How does an antibody grip a surface where so much of the chemistry is backbone? The site on this cupin type-2 domain-containing protein from Eubacteriales mixed glycine-rich loops with short stretches of strand, and scattered acidic and basic side chains among them. Glycine offers no side chain to hold, and a buried charge needs a partner.

The target sequence was: MLNRAKEQKTDIIEHLRGGEGTVIRKTLLAPGDSFGKFKMCAVLTLEPGCTIGEHAHMPDAEFCWLLEGELVIADGGAEHTVYPGDAWICGGGDSHYTKNCSDKNAVFLAIVTE

The starting antibody Fv was: VH: QVQLVQSGAEVKKPGASVKVSCKASGYNFSTGVISWVRQAPGQGLEWMGVIWGSSSTTYAQKLQGRVTMTTDTSTSTAYMELRSLRSDDTAVYYCARQNRGALDVWGQGTTVTVSS VL: DIQMTQSPSSLSASVGDRVTITCRASEDIEDDLSWYQQKPGKAPKLLIYAASYLQTGVPSRFSGSGSGTDFTLTISSLQPEDFATYYCQQSYSRKTFGQGTKLEIK

Modelled complex:
């Protein structure tokens, strides 16, 4: 299954999970295209000042991999700044939030699976 | 044990401002997430906004421009200020901790009465 | 904003009854829905998060189901302490409460 970049669906989601601003989501694989293995497989873009609000992953997990820019994430009771090449995961009933506190776009891959 | 303790009742005139405090204990406040919710007499719950990570906020559209939420991490205290008060702002104001997308711990509520 | 419509607005029931309250979202909110119980003069209490997960300390007679736009809170065998007002809340885009459902003694 090949999904060409020009055919990938883009959604603009306002105040995702109670966050500020917008999230630009480009879906790389629809759930049906992954044999039911991925609930989401997308590239997410947060412009400066945009956030994804606090939410849990249960029973699923969300793997994230930063491609461009920088983000602040909540993990282990602390905030961390992440840079291109860094990866993180949230699952097991834990929750997280994500912020772009920088002056440039942040772009990351997100995969949600059960 | 997670607790949220709010400041006492307030009586205000139309046009004034009110600032309600919410002191948190029993969890890591610096990454904590606090929503504010109000309830007018005999009415349902109305979400007002949320603050997280000490400085990030999102407000209900209806209140945009009239509300400011802040925190003081050194005292583990969240604040909600509502300006240009009207009689229909009379309500009980709650702070609540957000966890797993839901409001799992609530303050005791602060009654704000706006009367001429 | 995403609107949440609860049904019914009020309900009369007897101890031991099975009670169902519904909540409909104006847009797909996935499973980002929570249920609250509120008694007069008290702060709300969380019952259900993420549509179907029971909050710690909440009796197992409470359950939640649904995804997308249609959600249900069920009380399997009503107890005297369950007479209260119930609210749903979506947290997918900002947060919005339903109008509430008052559960009264028949």

All structures and binding effects here were computed, and none was measured in a laboratory. HC and LC mark the antibody's heavy- and light-chain residues, numbered sequentially along each chain; numbered residues without either label belong to the target. Each trial altered the best design so far, the parent.

The first trial put valine in place of HC Thr31, which lay against Gly77, Ala78 and Glu79, and histidine in place of HC Trp52, which rested on Gly19, Thr51 and Tyr97. Predicted affinity rose, and both mutations were kept. The valine still met Gly77 and Ala78. The histidine packed against Gly53, Glu54 and Tyr97 and hydrogen-bonded to the Glu54 backbone. A smaller polar ring may have suited that exposed backbone, though the valine could share the credit.

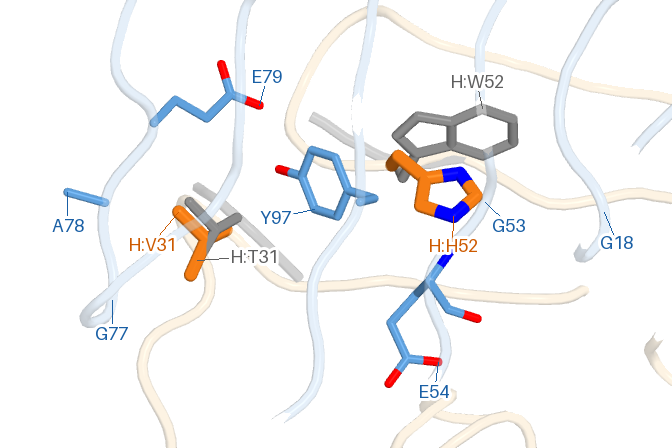
Histidine in place of HC Trp52 and valine in place of HC Thr31 near Glu54, Gly77 and Tyr97, with old side chains gray, new ones orange and target residues blue. Each close-up shows one of several predicted models, with close polar atoms joined by dashes; the text follows the consensus of the predictions, so the two can differ.

Next came serine in place of HC Gly53, which grazed Glu79 and Tyr97, and methionine in place of LC Ser93, which hydrogen-bonded to the Glu14 backbone. The modelled hold on the target loosened greatly. No reliable pose emerged, so crowding by either larger residue remained a guess.

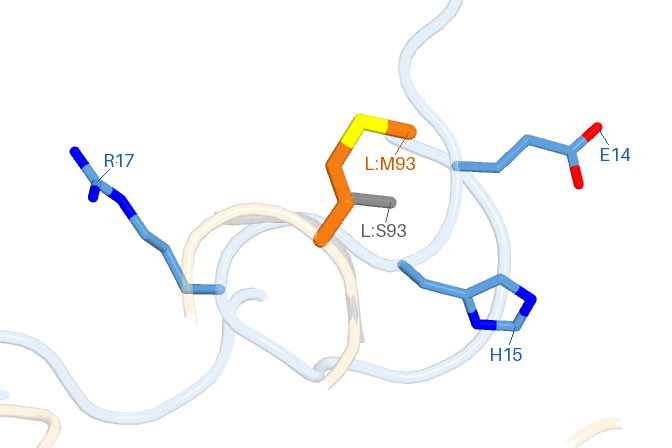
Methionine in place of LC Ser93, with Glu14, His15 and Arg17.

The third trial placed alanine at HC Gly101, whose backbone bonded to Glu54, and threonine at LC Glu30, a salt-bridge partner of Arg17. This binder was severely impaired in predicted binding and could not be placed with confidence. Threonine could not supply the negative charge, and alanine's methyl group may have lacked room.

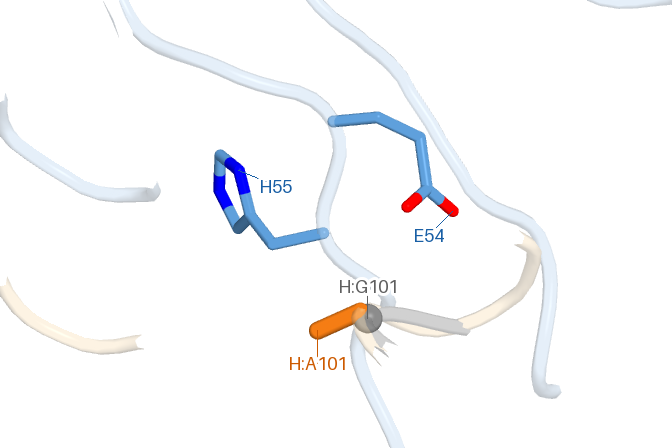
Alanine in place of HC Gly101, with Glu54 and His55.

Alanine in place of HC Ser30 removed a hydroxyl that had no stable contact with the target. The mutation spared computed affinity, and the parent stood. Alanine found no partner either, as expected at the edge of an interface.

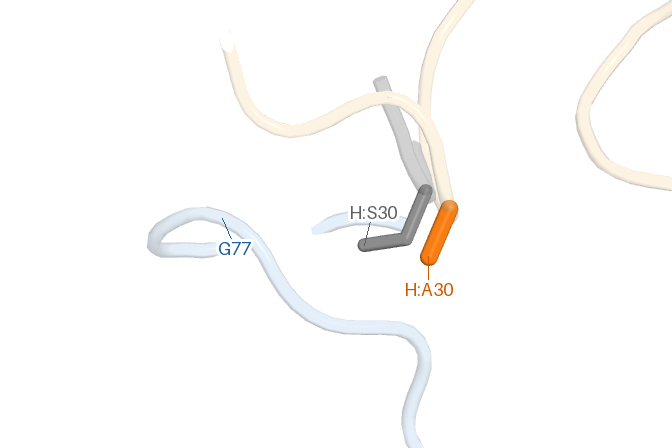
Alanine in place of HC Ser30, with Gly77.

Then came proline in place of HC Thr57, which brushed Glu20, and alanine in place of LC Ser91, which brushed Arg17 and Gly18. Affinity was gained in the prediction, and this became the parent. Neither new residue did more than skim the target, but their neighbours rearranged. HC Ser55 and the HC His52 backbone bonded to Lys99, and LC Ser93 paired backbones with Gly18. Meanwhile, LC Tyr92 left Leu16, and LC Arg94 lost its backbone bond to His15. The benefit was probably indirect, perhaps through loop shape.

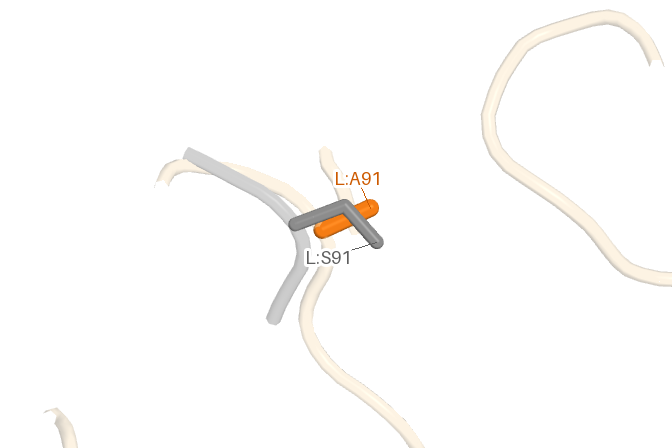
Alanine in place of LC Ser91, with no target residue close enough to draw.

The sixth trial put histidine in place of HC Asn28, which bonded to the Gly77 backbone, and glycine in place of HC Ser55, the partner of Lys99. The binder was predicted to bind more loosely. Histidine merely leaned on Gly77, glycine made no lasting contact, and HC His52 slipped off Gly53 and Glu54. HC Ser54 and HC Ser56 picked up Lys99, apparently without making good the loss.

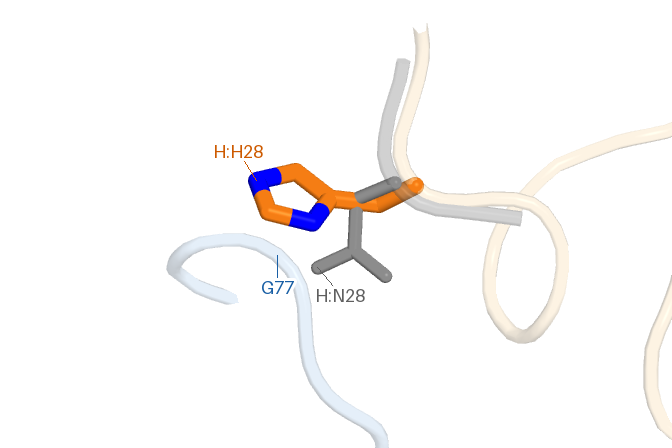
Histidine in place of HC Asn28, with Gly77.

Tryptophan then returned in place of HC His52, the partner of Glu54, Tyr97 and Lys99, alongside leucine in place of HC Asn99, which lightly touched Glu54 and Ser95. Predicted affinity fell steeply. The leucine stayed peripheral, while the tryptophan spread over Gly18, Gly19, Gly53 and Glu54 without the histidine's hydrogen bonds or its contact with Tyr97. That again suggested a preference for the smaller ring, though leucine may have contributed.

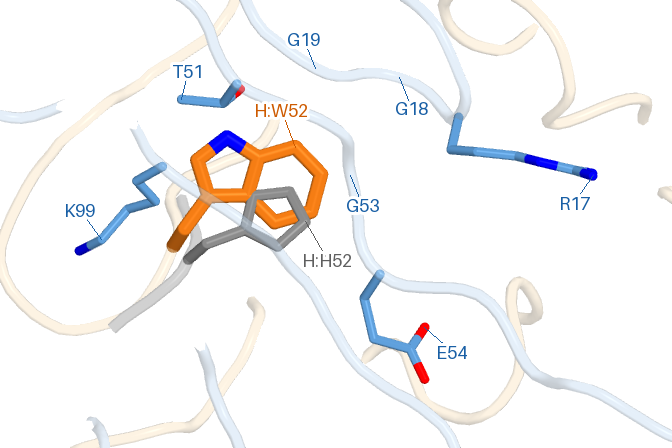
Tryptophan in place of HC His52, with Gly18, Gly19, Gly53, Glu54 and Lys99.

The eighth trial placed alanine at HC Thr58, which hydrogen-bonded to Glu20 and the backbone from Gly18 to Glu20. It also placed glutamine at HC Arg100, which met Glu54, Ala56 and Gly93. The computed hold loosened. Glutamine reproduced the arginine's contacts, whereas alanine lay against Gly19 and Glu20 without bonding to them. The missing hydroxyl was the likelier cause, although a charge had also gone.

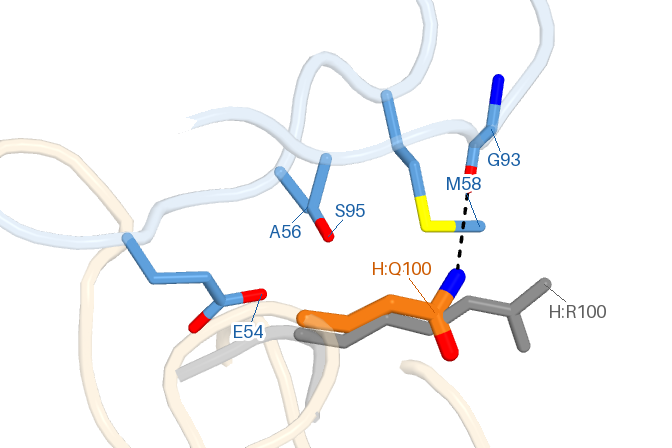
Glutamine in place of HC Arg100, with Glu54, Ala56 and Gly93.

Histidines were then tried in place of LC Tyr92, which packed against Arg17 and bonded to its backbone, and LC Ser93, which bonded to Gly18. Relative to the parent, modelled binding was impaired. Both backbone bonds survived and LC His93 added one to Glu14, but the packing against Arg17 vanished, as did the bond from HC Thr58 to Gly18. Tyrosine's broader ring may have made a better shelf for the arginine.

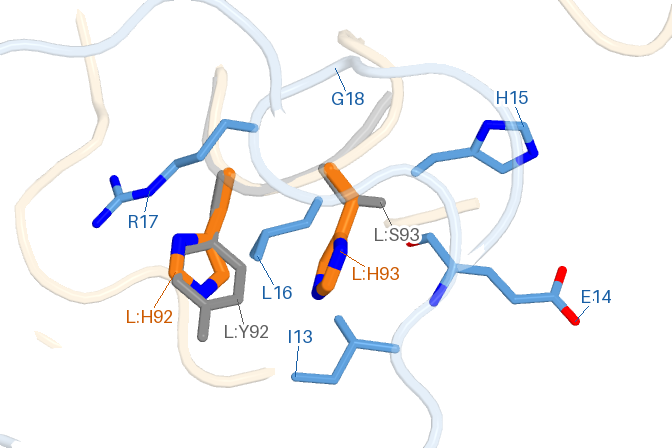
Histidines in place of LC Tyr92 and LC Ser93, with the target stretch from Ile13 to Gly18.

The tenth trial introduced charges: arginine in place of HC Gly53, on the fringe of Glu79, Tyr97 and Lys99, and glutamate in place of HC Ser55, which bonded to Lys99. The pair badly compromised predicted affinity. Salt bridges did form, the arginine's with Glu79 and the glutamate's with Lys99. But the glutamate also sat close to Glu79, and HC His52 lost its bond to Lys99. Repulsion and added bulk plausibly outweighed the new pairings.

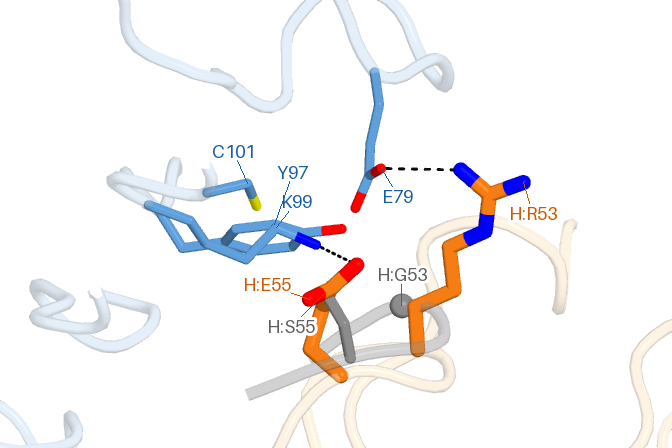
Glutamate in place of HC Ser55 and arginine in place of HC Gly53, with Glu79, Tyr97 and Lys99.

Histidine was next put in place of HC Ser30, which in this parent just reached Gly77, Glu79 and Tyr97. Computed affinity was neither appreciably gained nor lost, and serine stayed. The ring made no persistent contact, so this position seemed tolerant of small and large residues alike.

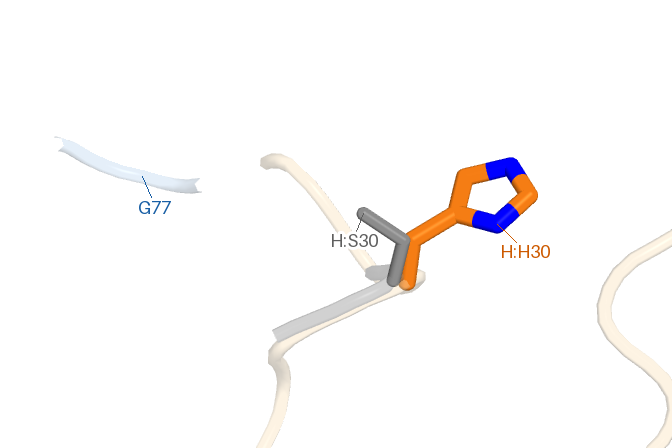
Histidine in place of HC Ser30, with Gly77.

Glycine in place of LC Ser93 removed the side chain from a residue that held Gly18 through its backbone. The binder was predicted to bind tighter, and it became the parent. The Gly18 bond persisted and LC Tyr92 regained Leu16, although HC Thr58 lost its bond to Gly18 and LC Arg94 its bond to His15. Those exchanges did not clearly explain the gain, but glycine may have let the two backbones fit together more easily.

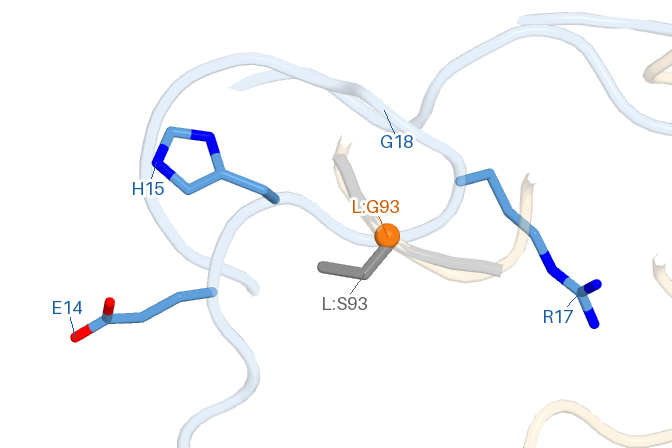
Glycine in place of LC Ser93, with Glu14, His15, Arg17 and Gly18.

The thirteenth trial put valine in place of HC Thr58, still bonded to Gly19 and Glu20, and threonine in place of LC Tyr53, which lay against Met58. Predicted affinity dropped sharply. Valine, nearly threonine's shape but without its hydroxyl, kept the packing and lost the hydrogen bonds. Both LC Thr53 and LC Tyr49 were out of contact with Met58, so the polar anchor and the aromatic cover could each have mattered.

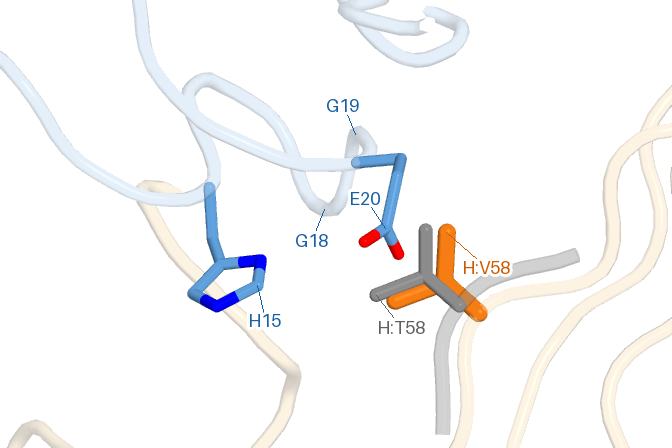
Valine in place of HC Thr58, with His15, Gly18, Gly19 and Glu20.

Leucine in place of LC Tyr53, the ring on Met58, was then paired with tyrosine in place of LC Gly93, the backbone partner of Gly18. The modelled hold became much looser. The new tyrosine kept the Gly18 bond and reached Ile13, but leucine missed Met58 and LC Tyr49 again let go. Hydrophobicity alone seemed insufficient beside the methionine, although bulk at LC position 93 was also suspect.

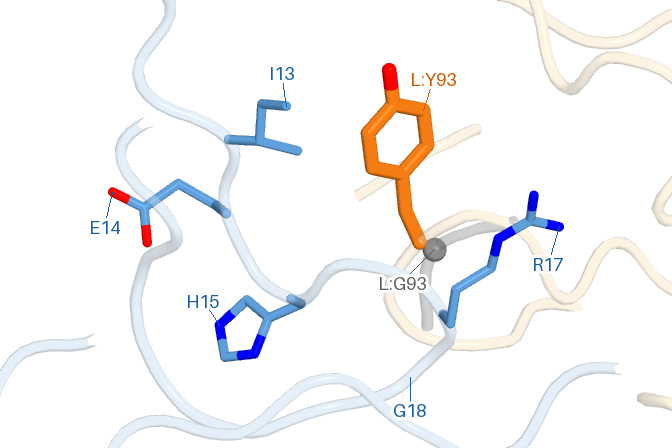
Tyrosine in place of LC Gly93, with Ile13, Glu14, His15, Arg17 and Gly18.

Next came arginine in place of HC Pro57, at the margin of Glu20, and lysine in place of LC Arg94, which rested on His15. The binder was impaired in computed binding. Lysine kept the His15 contact, and arginine formed no salt bridge with Glu20. HC Thr58 shifted its bonding from the Glu20 backbone to Gly18, and HC His52 lost Lys99, suggesting that proline had helped organize this loop.

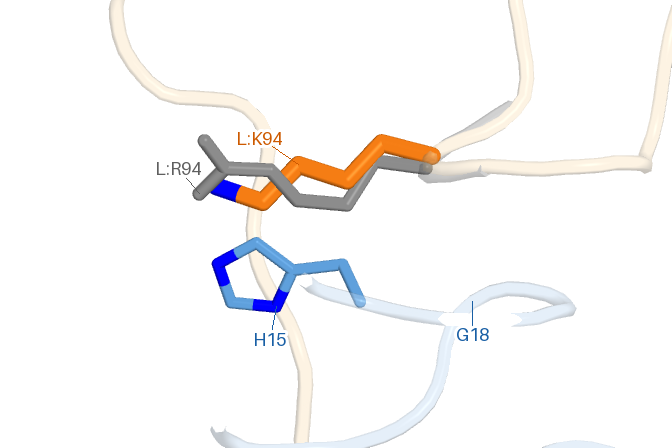
Lysine in place of LC Arg94, with His15 and Gly18.

The sixteenth trial placed tyrosine at HC His52, which bonded to Glu54 and Lys99, and threonine at HC Ser56, which skimmed Thr51, Lys99 and Cys101. The mutations compromised predicted affinity. Threonine made no stable contact. Tyrosine preserved the packing on Gly53, Glu54 and Tyr97, but traded histidine's hydrogen bonds for one to Gly18, while HC Thr58 lost its bond to Gly19. Like tryptophan, it may have been too large.

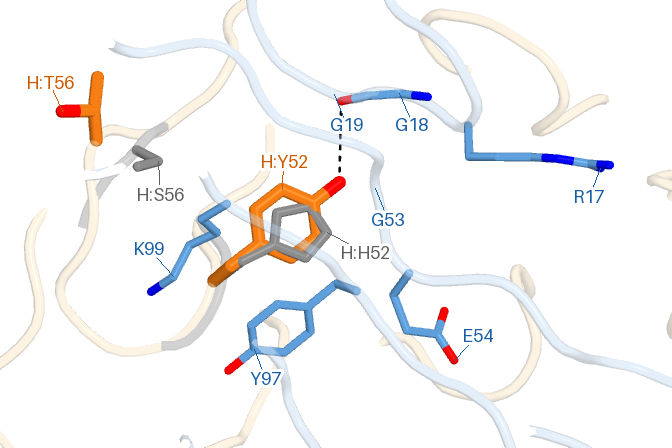
Tyrosine in place of HC His52 and threonine in place of HC Ser56, with Gly18, Gly19, Glu54, Tyr97 and Lys99.

Lysine was then put in place of HC Thr58, the anchor on Gly19 and Glu20, with asparagine in place of HC Arg100, which met Glu54, Ala56 and Gly93. A great deal of predicted affinity was lost, and no dependable pose remained. Lysine may have been too long for threonine's niche, or asparagine too short to reach Gly93.

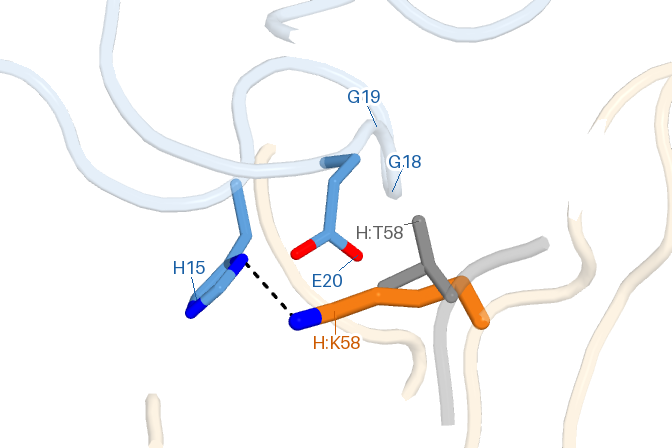
Lysine in place of HC Thr58, with His15, Gly18, Gly19 and Glu20.

Leucine in place of HC Gly101 added a branched side chain where the backbone bonded to Glu54. The binder was predicted to bind far more loosely and had no trustworthy pose. This mutation stood alone, and together with the earlier alanine it suggested that the close approach to Glu54 left no room for a side chain.

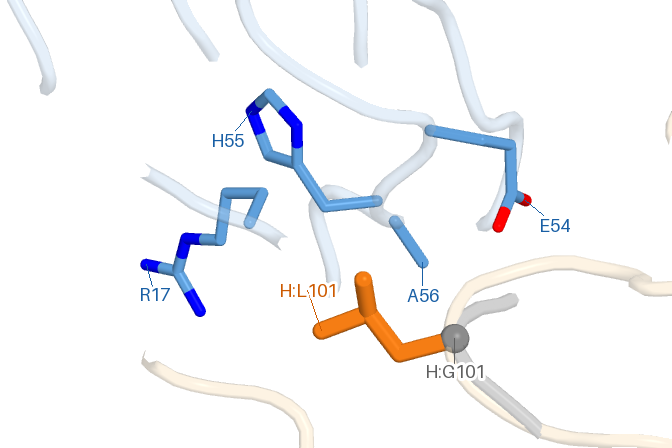
Leucine in place of HC Gly101, laid onto the parent's pose, with Arg17, Glu54, His55 and Ala56.

The best design overall came from the twelfth trial and carried HC Val31, HC His52, HC Pro57, LC Ala91 and LC Gly93. Its interface was modelled with confidence, and its predicted binding was far better than the starting antibody's.

Its sequence was: VH: QVQLVQSGAEVKKPGASVKVSCKASGYNFSVGVISWVRQAPGQGLEWMGVIHGSSSPTYAQKLQGRVTMTTDTSTSTAYMELRSLRSDDTAVYYCARQNRGALDVWGQGTTVTVSS VL: DIQMTQSPSSLSASVGDRVTITCRASEDIEDDLSWYQQKPGKAPKLLIYAASYLQTGVPSRFSGSGSGTDFTLTISSLQPEDFATYYCQQAYGRKTFGQGTKLEIK

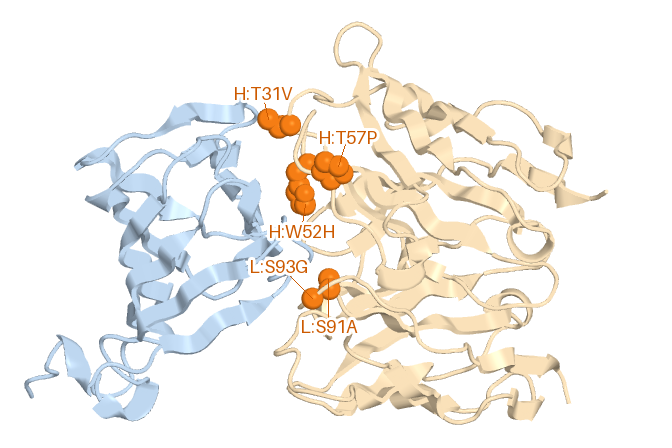
The whole final complex, with the target pale blue, the binder pale orange and side chains that differ from the start as orange spheres.

So what did this target want? The predictions favored a close fit to its backbone, with compact residues supplying the hydrogen bonds. Around Glu54, that meant histidine at HC 52 and glycine at HC 101, supported by HC Val33, HC Gln98 and HC Arg100. The loop from Arg17 to Glu20 favored threonine's hydroxyl at HC 58, glycine at LC 93 and tyrosine at LC 92, with the acidic LC Glu30 and LC Asp32 facing Arg17. LC Tyr49 and LC Tyr53 covered Met58, HC Asn28 and HC Val31 met Gly77, and HC Ser55 held Lys99. HC Pro57 and LC Ala91 seemed to help indirectly as a pair, while HC 30 was indifferent to the changes tried.

The predictions argued against bulk at HC 101, LC 93 and HC 53, larger rings at HC 52, removing the hydroxyl at HC 58 or the ring at LC 53, and placing an acid near Glu79. Most of those warnings came from paired mutations. The firmest, each tested alone, were the preferences for glycine at HC 101 and LC 93.